Engineer: The binder covers a surface of beta strands and adjoining loops on GldH, a gliding motility lipoprotein from a Flavobacteriales bacterium.

The target sequence is: MKHASIIIRFMCCITLLTSCDPNRVYEENKAIEGDAWKVSEPLNFEAEITDTTQAYNVYLNVRNASHYGYRNLYMLVATTFPNEQVIQDTVQVLLANEAGEWLGSGMGDIWDSQVMWKHAVRFPMAGKYRFRLEQAMRVDPLPFIMEVGIRIEKFERP

The starting minibinder, 88 residues long, is: FFALLLAFFSPKDRQIAFKFLNELPNVERKLFEKFRNNEISPEEYRSEMKKELDKIRKKFIKKYPKHKEFYEYQYEYRIKFVKSYLKQ

Computed backbone of the complex, before any changes:
Amino acid sequence: MKHASIIIRFMCCITLLTSCDPNRVYEENKAIEGDAWKVSEPLNFEAEITDTTQAYNVYLNVRNASHYGYRNLYMLVATTFPNEQVIQDTVQVLLANEAGEWLGSGMGDIWDSQVMWKHAVRFPMAGKYRFRLEQAMRVDPLPFIMEVGIRIEKFERP
Amino acid sequence: FFALLLAFFSPKDRQIAFKFLNELPNVERKLFEKFRNNEISPEEYRSEMKKELDKIRKKFIKKYPKHKEFYEYQYEYRIKFVKSYLKQ
């Protein structure tokens, strides 16, 4: 019957959505204009957190070209809490090891890194959290940074 | 990382922790911008950052000794970053 077919298709869509990335709470990546990240062009992200008893992992996502000239990426991350209070973290993201080998996943000349920034943390209040990311390297614009993002996922203790 | 350890604090203790954390960004950003703009040397950046963060840390430890370890951690985390940043 047509209604049963619609229900089956709908259930398949729901199943696929829930099974693809079940712990993801938020993930957004933003492209860097001209693949060169300017200090004057910070990136802003907004995530909704509803469960203050849940532990989360928070990652910084970086896509770089193989020509990126450094093993790391320094960033300033300002976090605005739902009560409008602001904290700032200074973060070093490692993109390559001491031998110069890229740590991320690559195909061709493009490398994707998902770097743990916060492990098994809880958010102290429910609501909207805003993250403002600035590159903090001493090169401006910073070439060969193609995308930067944030991922928040639930952490379950093994 | 302890930035979100606030979830384990009582509501009152969280307000005190936010008061501490809200004093840091203006100092940090001011000195970082001076350094990035070549207005101060690497040595001045490290020494001034240590001095200003130490002042804030000591103030809060004196007034709210219950949370001494939280203030120490926040101080050390930030000093480690400055040292790492200047070594490359």

How do the two meet?

Analyst: All structures and binding effects here come from computation, not experiment. Binder helices 1 and 3 lie against the strands, covering hydrophobic target residues such as Y74, L76 and I87, while the N-terminal loop reaches target R122. Each candidate is compared with the reference, meaning the best design so far.

Engineer: What happens with A7->V/L21->Y/F32->Y?

Analyst: Computed binding goes down. In the reference, binder A7 rests on target R122, L21 on target I87, and F32 on target L76 and A136. All three side chains grow and may crowd the interface, but the candidate cannot be placed reliably, and no single substitution can be blamed.

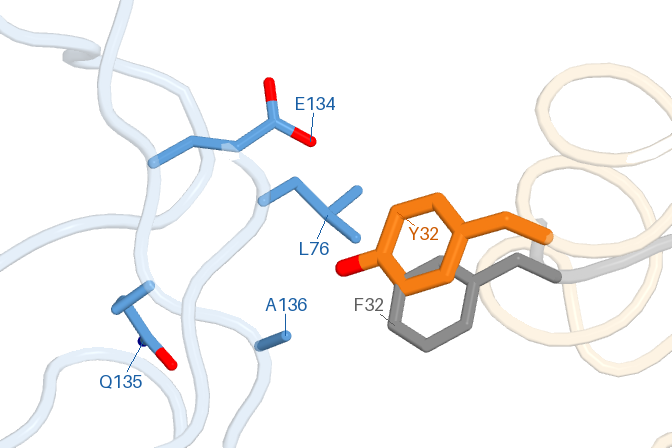
Binder F32->Y, with the old side chain gray, the new one orange, and target L76, E134, Q135 and A136 blue. In every panel, a dashed line is a polar contact in that particular model; the text follows the consensus of the predictions, so the two can differ.

Engineer: And E28->T, in helix 1?

Analyst: Predicted binding is about level, so the reference stays. The glutamate only grazes target Q88, and threonine makes no lasting contact. Binder R29 trades its hydrogen bond to target Q88 for packing against target L76.

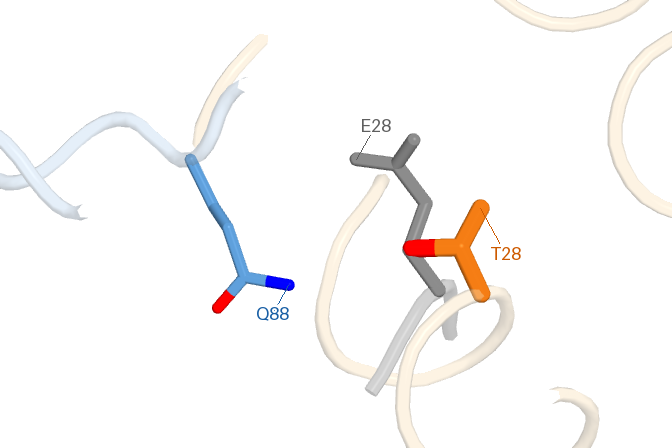
Binder E28->T beside target Q88.

Engineer: What about R78->H, in helix 3?

Analyst: It comes out far behind in the prediction. Binder R78 donates a hydrogen bond to the backbone of target Q88. Histidine is probably too short to reach that strand, though there is no dependable bound structure to confirm it.

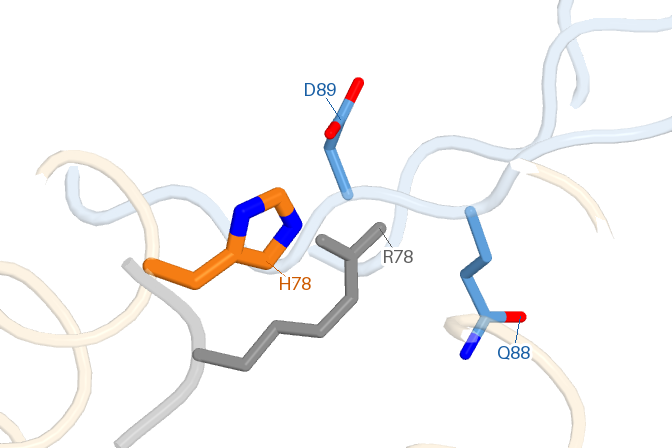
Binder R78->H with target Q88 and D89.

Engineer: How does R14->I fare?

Analyst: Computed binding goes up, and this becomes the reference. Arginine at this helix 1 position only brushes target P124, whereas isoleucine packs against it, plausibly because a hydrophobic side chain suits the proline ring. Binder A3 also gains contact with target V121.

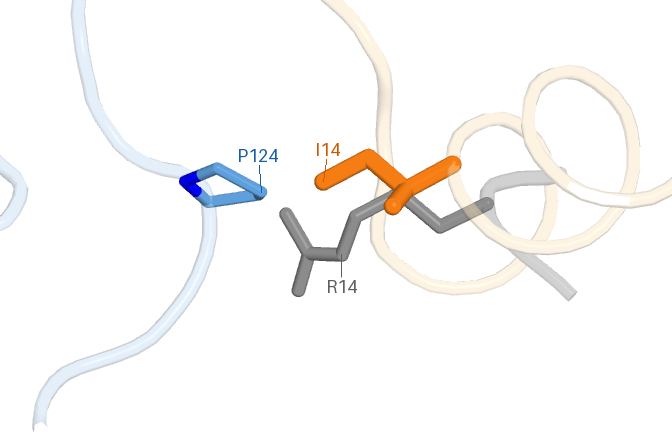
Binder R14->I next to target P124.

Engineer: What follows from P25->Y/R36->E/Y85->F?

Analyst: This is expected to be a much weaker binder, and its placement is uncertain. In the reference, binder P25 touches target Q88, R36 touches target V39, and Y85 lies against target Y74 and R138 while hydrogen bonding to the target's A136 backbone. Phenylalanine lacks the hydroxyl for that bond, glutamate may repel target E134, and tyrosine may not fit at 25. Any of these could contribute.

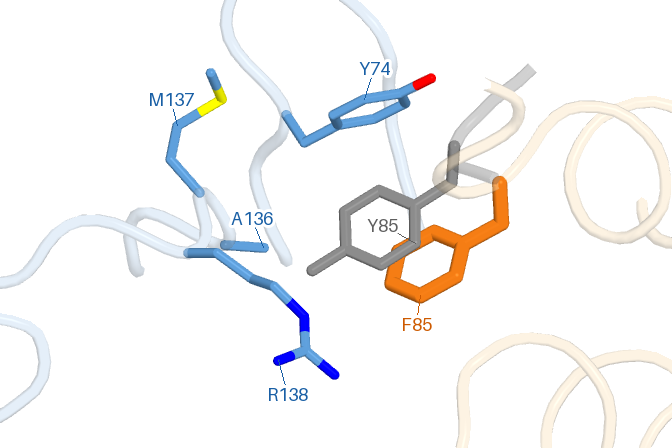
Binder Y85->F among target Y74, A136, M137 and R138.

Engineer: And A3->D/R36->G?

Analyst: The pair falls behind in the prediction. Aspartate hardly reaches target V121, where alanine packs, and glycine gives up the contact with target V39. Binder Y77 and S84 also lose hydrogen bonds to target T90 and Y74. A charge beside valine and a flexible glycine in helix 1 are both plausible costs.

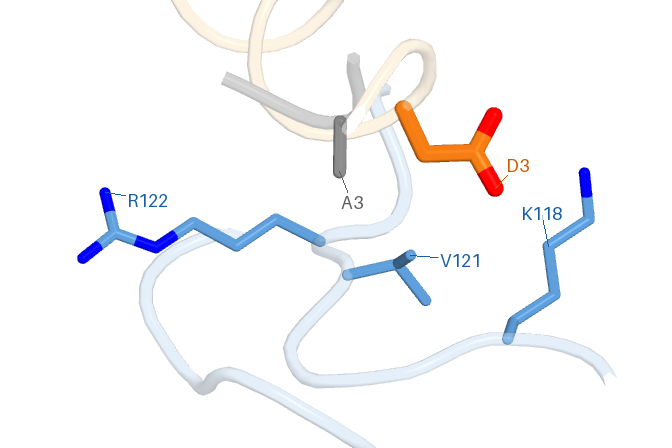
Binder A3->D near target K118, V121 and R122, with the old binder overlaid on the new pose.

Engineer: Does I79->M change anything?

Analyst: Computed binding holds steady, and the substitution is not kept. Neither side chain at this helix 3 position engages the target, although the contact between binder A3 and target V121 lapses.

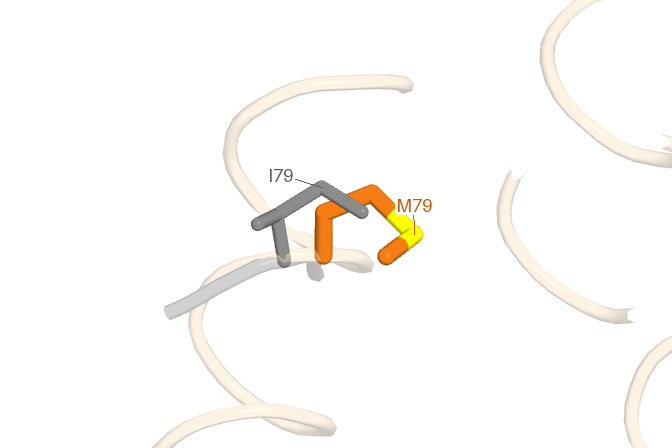
Binder I79->M, with no target residue close enough to draw.

Engineer: What does F32->M do?

Analyst: It lowers computed binding. The phenylalanine on helix 1 spans target L76 and A136, while methionine keeps only L76, suggesting that the flat ring covers this patch better. Contacts shift elsewhere too: binder R36 gains a salt bridge to target E134, but binder I14 leaves target P124, and helix 3 loses hydrogen bonds to target T90 and Y74.

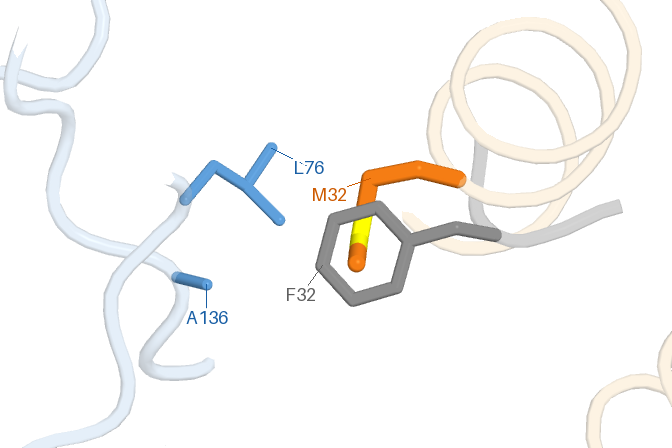
Binder F32->M against target L76 and A136.

Engineer: How about S84->D, in helix 3?

Analyst: The prediction is essentially a tie, and the reference keeps serine. Aspartate loses the side-chain hydrogen bonds to target Y74 and Q92, but the bond from the binder's backbone to Y74 survives. The serine hydroxyl therefore seems dispensable.

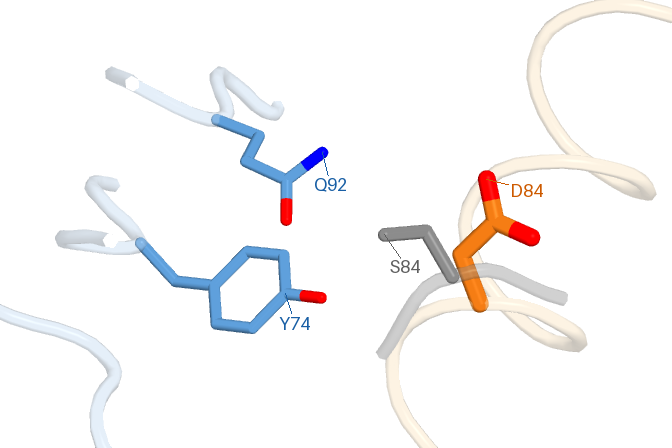
Binder S84->D with target Y74 and Q92.

Engineer: And F81->W, on the same helix?

Analyst: It comes out ahead in the prediction and joins I14 in the reference. Tryptophan keeps the packing against target Y74, T90 and V91, extends to target L76, and hydrogen bonds to the V91 backbone. Its larger ring and NH donor likely suit a site where hydrophobic side chains adjoin accessible backbone. Binder R36 also forms a salt bridge with target E134.

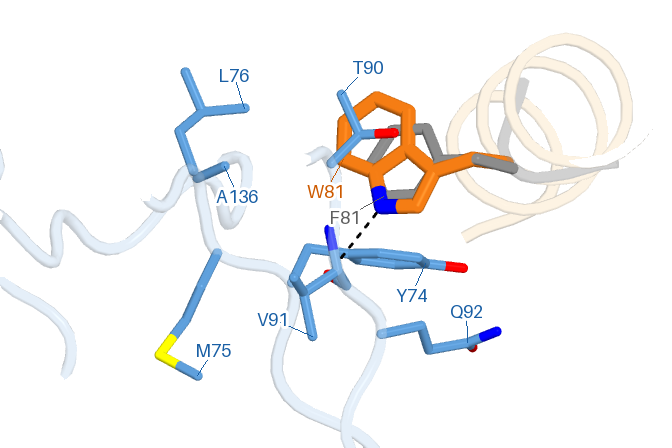
Binder F81->W amid target Y74, L76, T90, V91 and A136.

Engineer: What comes of L5->F/A7->G, in the N-terminal loop?

Analyst: The candidate is expected to be a stronger binder, so both carry forward. Local contacts do not explain it: position 5 has no stable contact before or after, and glycine loses alanine's packing on target R122. Binder F1 newly meets target F123, so the loop may settle differently.

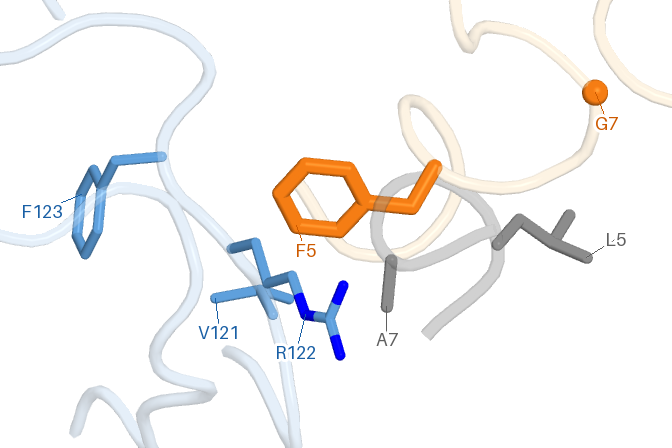
Binder L5->F/A7->G near target V121, R122 and F123.

Engineer: What about F18->V/F32->W/L86->E?

Analyst: Computed binding drops sharply. Binder F18, on helix 1, covers target F81, Q85, I87 and M125, but valine reaches only Q85. Tryptophan at 32 still meets target L76 and A136, and glutamate at 86 loses just a glancing touch on target R138. The uncovered hydrophobic patch is the likeliest cause, although that substitution is not isolated.

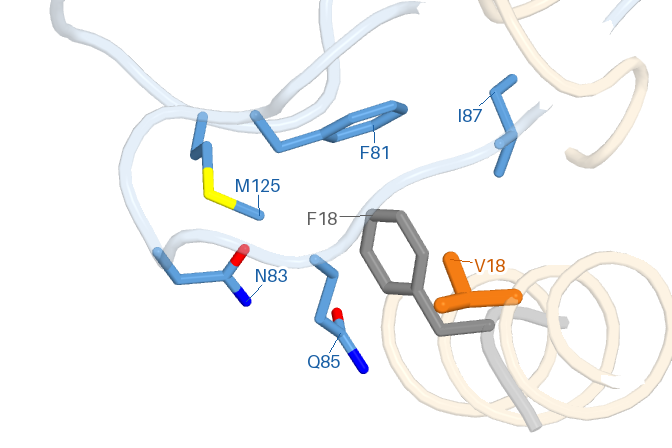
Binder F18->V facing target F81, N83, Q85, I87 and M125.

Engineer: And F18->T/S84->Q?

Analyst: This lands far behind in the prediction, without a trustworthy bound arrangement. Small, polar threonine probably cannot replace the ring against target F81, I87 and M125, which fits the valine result. Glutamine could also disturb the hydrogen bonds from binder position 84 to target Y74 and Q92.

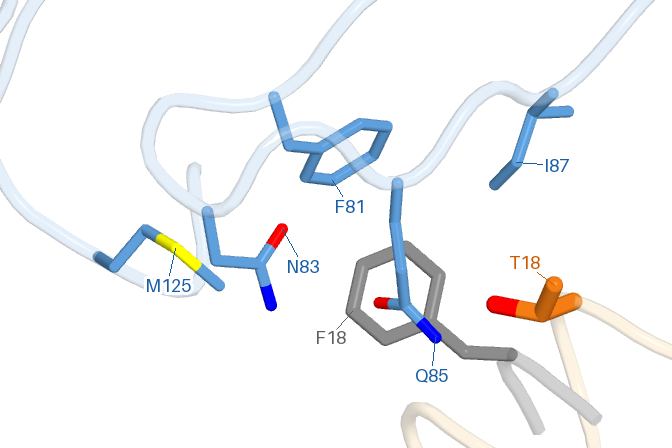
Binder F18->T with target F81, N83, Q85, I87 and M125.

Engineer: How does F35->M compare?

Analyst: A weaker binder is expected. Binder F35, in helix 1, lies against target R138, and methionine makes no persistent contact. An aromatic face may be the better partner for arginine's flat, charged group. Binder F1 also loses target F123, while binder P25 picks up target I87.

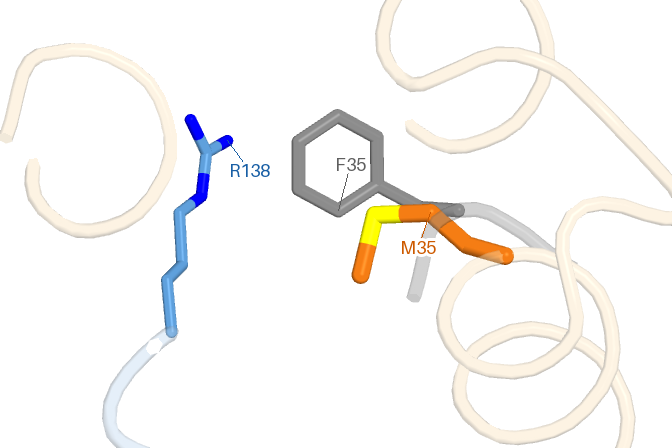
Binder F35->M beside target R138.

Engineer: What is the effect of F2->Y?

Analyst: Computed binding is about the same, so F2 stays. This loop residue moves from target V121 to target I87, D89 and K118, hydrogen bonding to D89. The new contacts may simply offset the one given up.

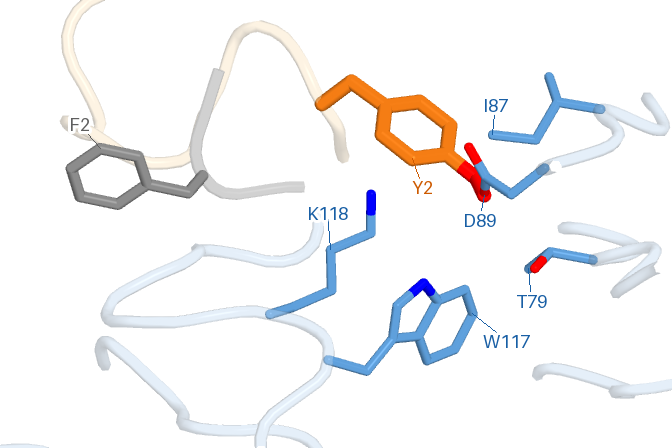
Binder F2->Y near target I87, D89 and K118, with the old binder overlaid on the new pose.

Engineer: And F5->D/R29->Y/W81->H?

Analyst: Computed binding goes down steeply, and no reliable complex emerges. In the reference, binder R29 hydrogen bonds to target Q88 and forms a salt bridge with target E134, which tyrosine cannot do. Histidine offers less surface than tryptophan to target Y74, L76, T90 and V91. Binder F5 has no settled contact, so the other two substitutions are the more obvious suspects.

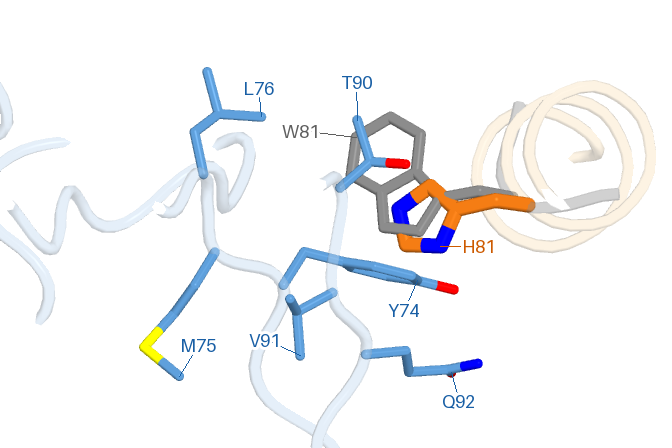
Binder W81->H near target Y74, L76, T90 and V91, with the variant overlaid on the earlier design's pose.

Engineer: Where does F1->S/F5->L/Y75->F land?

Analyst: Roughly even in the prediction, leaving the reference unchanged. Binder positions 5 and 75 have no consistent target contact either way. Serine loses all of F1's packing on target T79, F81, K118, V121 and F123, and the contacts do not explain why that is tolerated.

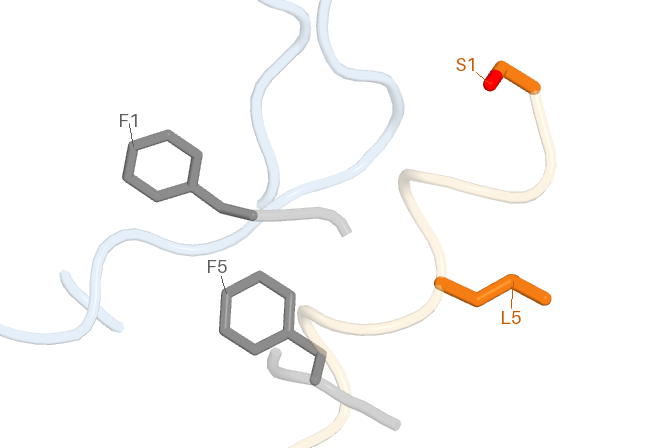
Binder F1->S/F5->L, with the old binder overlaid on the new pose and no target residue close enough to draw.

Engineer: What happens with L4->S/K50->E/S84->D?

Analyst: Computed binding rises, and the candidate becomes the reference. Serine at 4 touches target V121, which leucine does not, and binder F5 now packs against target T79, W117 and K118. Binder F1, I14 and F18 lose contact with target F123, P124 and M125, respectively. Position 50, in helix 2, stays off the interface, and D84 keeps only its backbone bond to target Y74. Since S84->D alone is neutral in an earlier reference, loop rearrangement is a plausible explanation, but the gain belongs to the set.

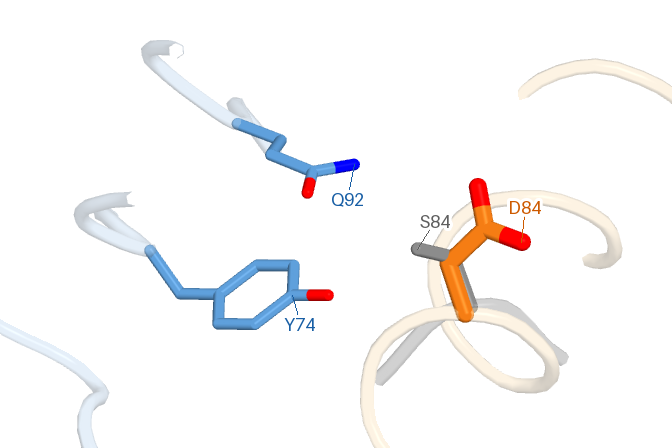
Binder S84->D alongside target Y74 and Q92.

Engineer: Which design is best overall?

Analyst: That one, and it comes out far ahead of the start in the prediction. It carries L4->S/L5->F/A7->G/R14->I/K50->E/F81->W/S84->D.

Its sequence is: FFASFLGFFSPKDIQIAFKFLNELPNVERKLFEKFRNNEISPEEYRSEMEKELDKIRKKFIKKYPKHKEFYEYQYEYRIKWVKDYLKQ

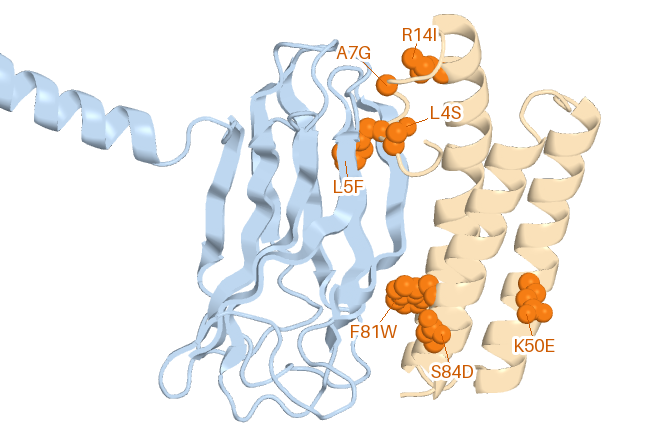
The whole final complex, with the target pale blue, the binder pale orange, and side chains that differ from the start as orange spheres.

Engineer: So what does this target want from a binder?

Analyst: The predictions favor aromatic side chains over its hydrophobic patches, together with hydrogen bonds to its strand backbone. Single substitutions give the clearest support: tryptophan at binder 81 for target Y74, L76 and V91, arginine at 78 for the target's Q88 backbone, phenylalanine at 32 for target L76 and A136, and phenylalanine at 35 for target R138. Isoleucine is favored over arginine at 14, though its contact does not persist in the final design.

Combined substitutions suggest, less firmly, keeping binder F18 against target F81 and I87, R29 paired with target E134, and Y85 bonded to the target's A136 backbone. They also favor an N-terminal loop with S4, F5 and G7, where F5 lies among target F81, W117 and F123 and G7 bonds backbone to backbone with target R122.

Binder positions 2, 28, 79 and 84 each tolerate a single substitution. What the predictions disfavor is replacing the interface rings with smaller or more flexible side chains, or shortening the arginine that reaches the target's backbone.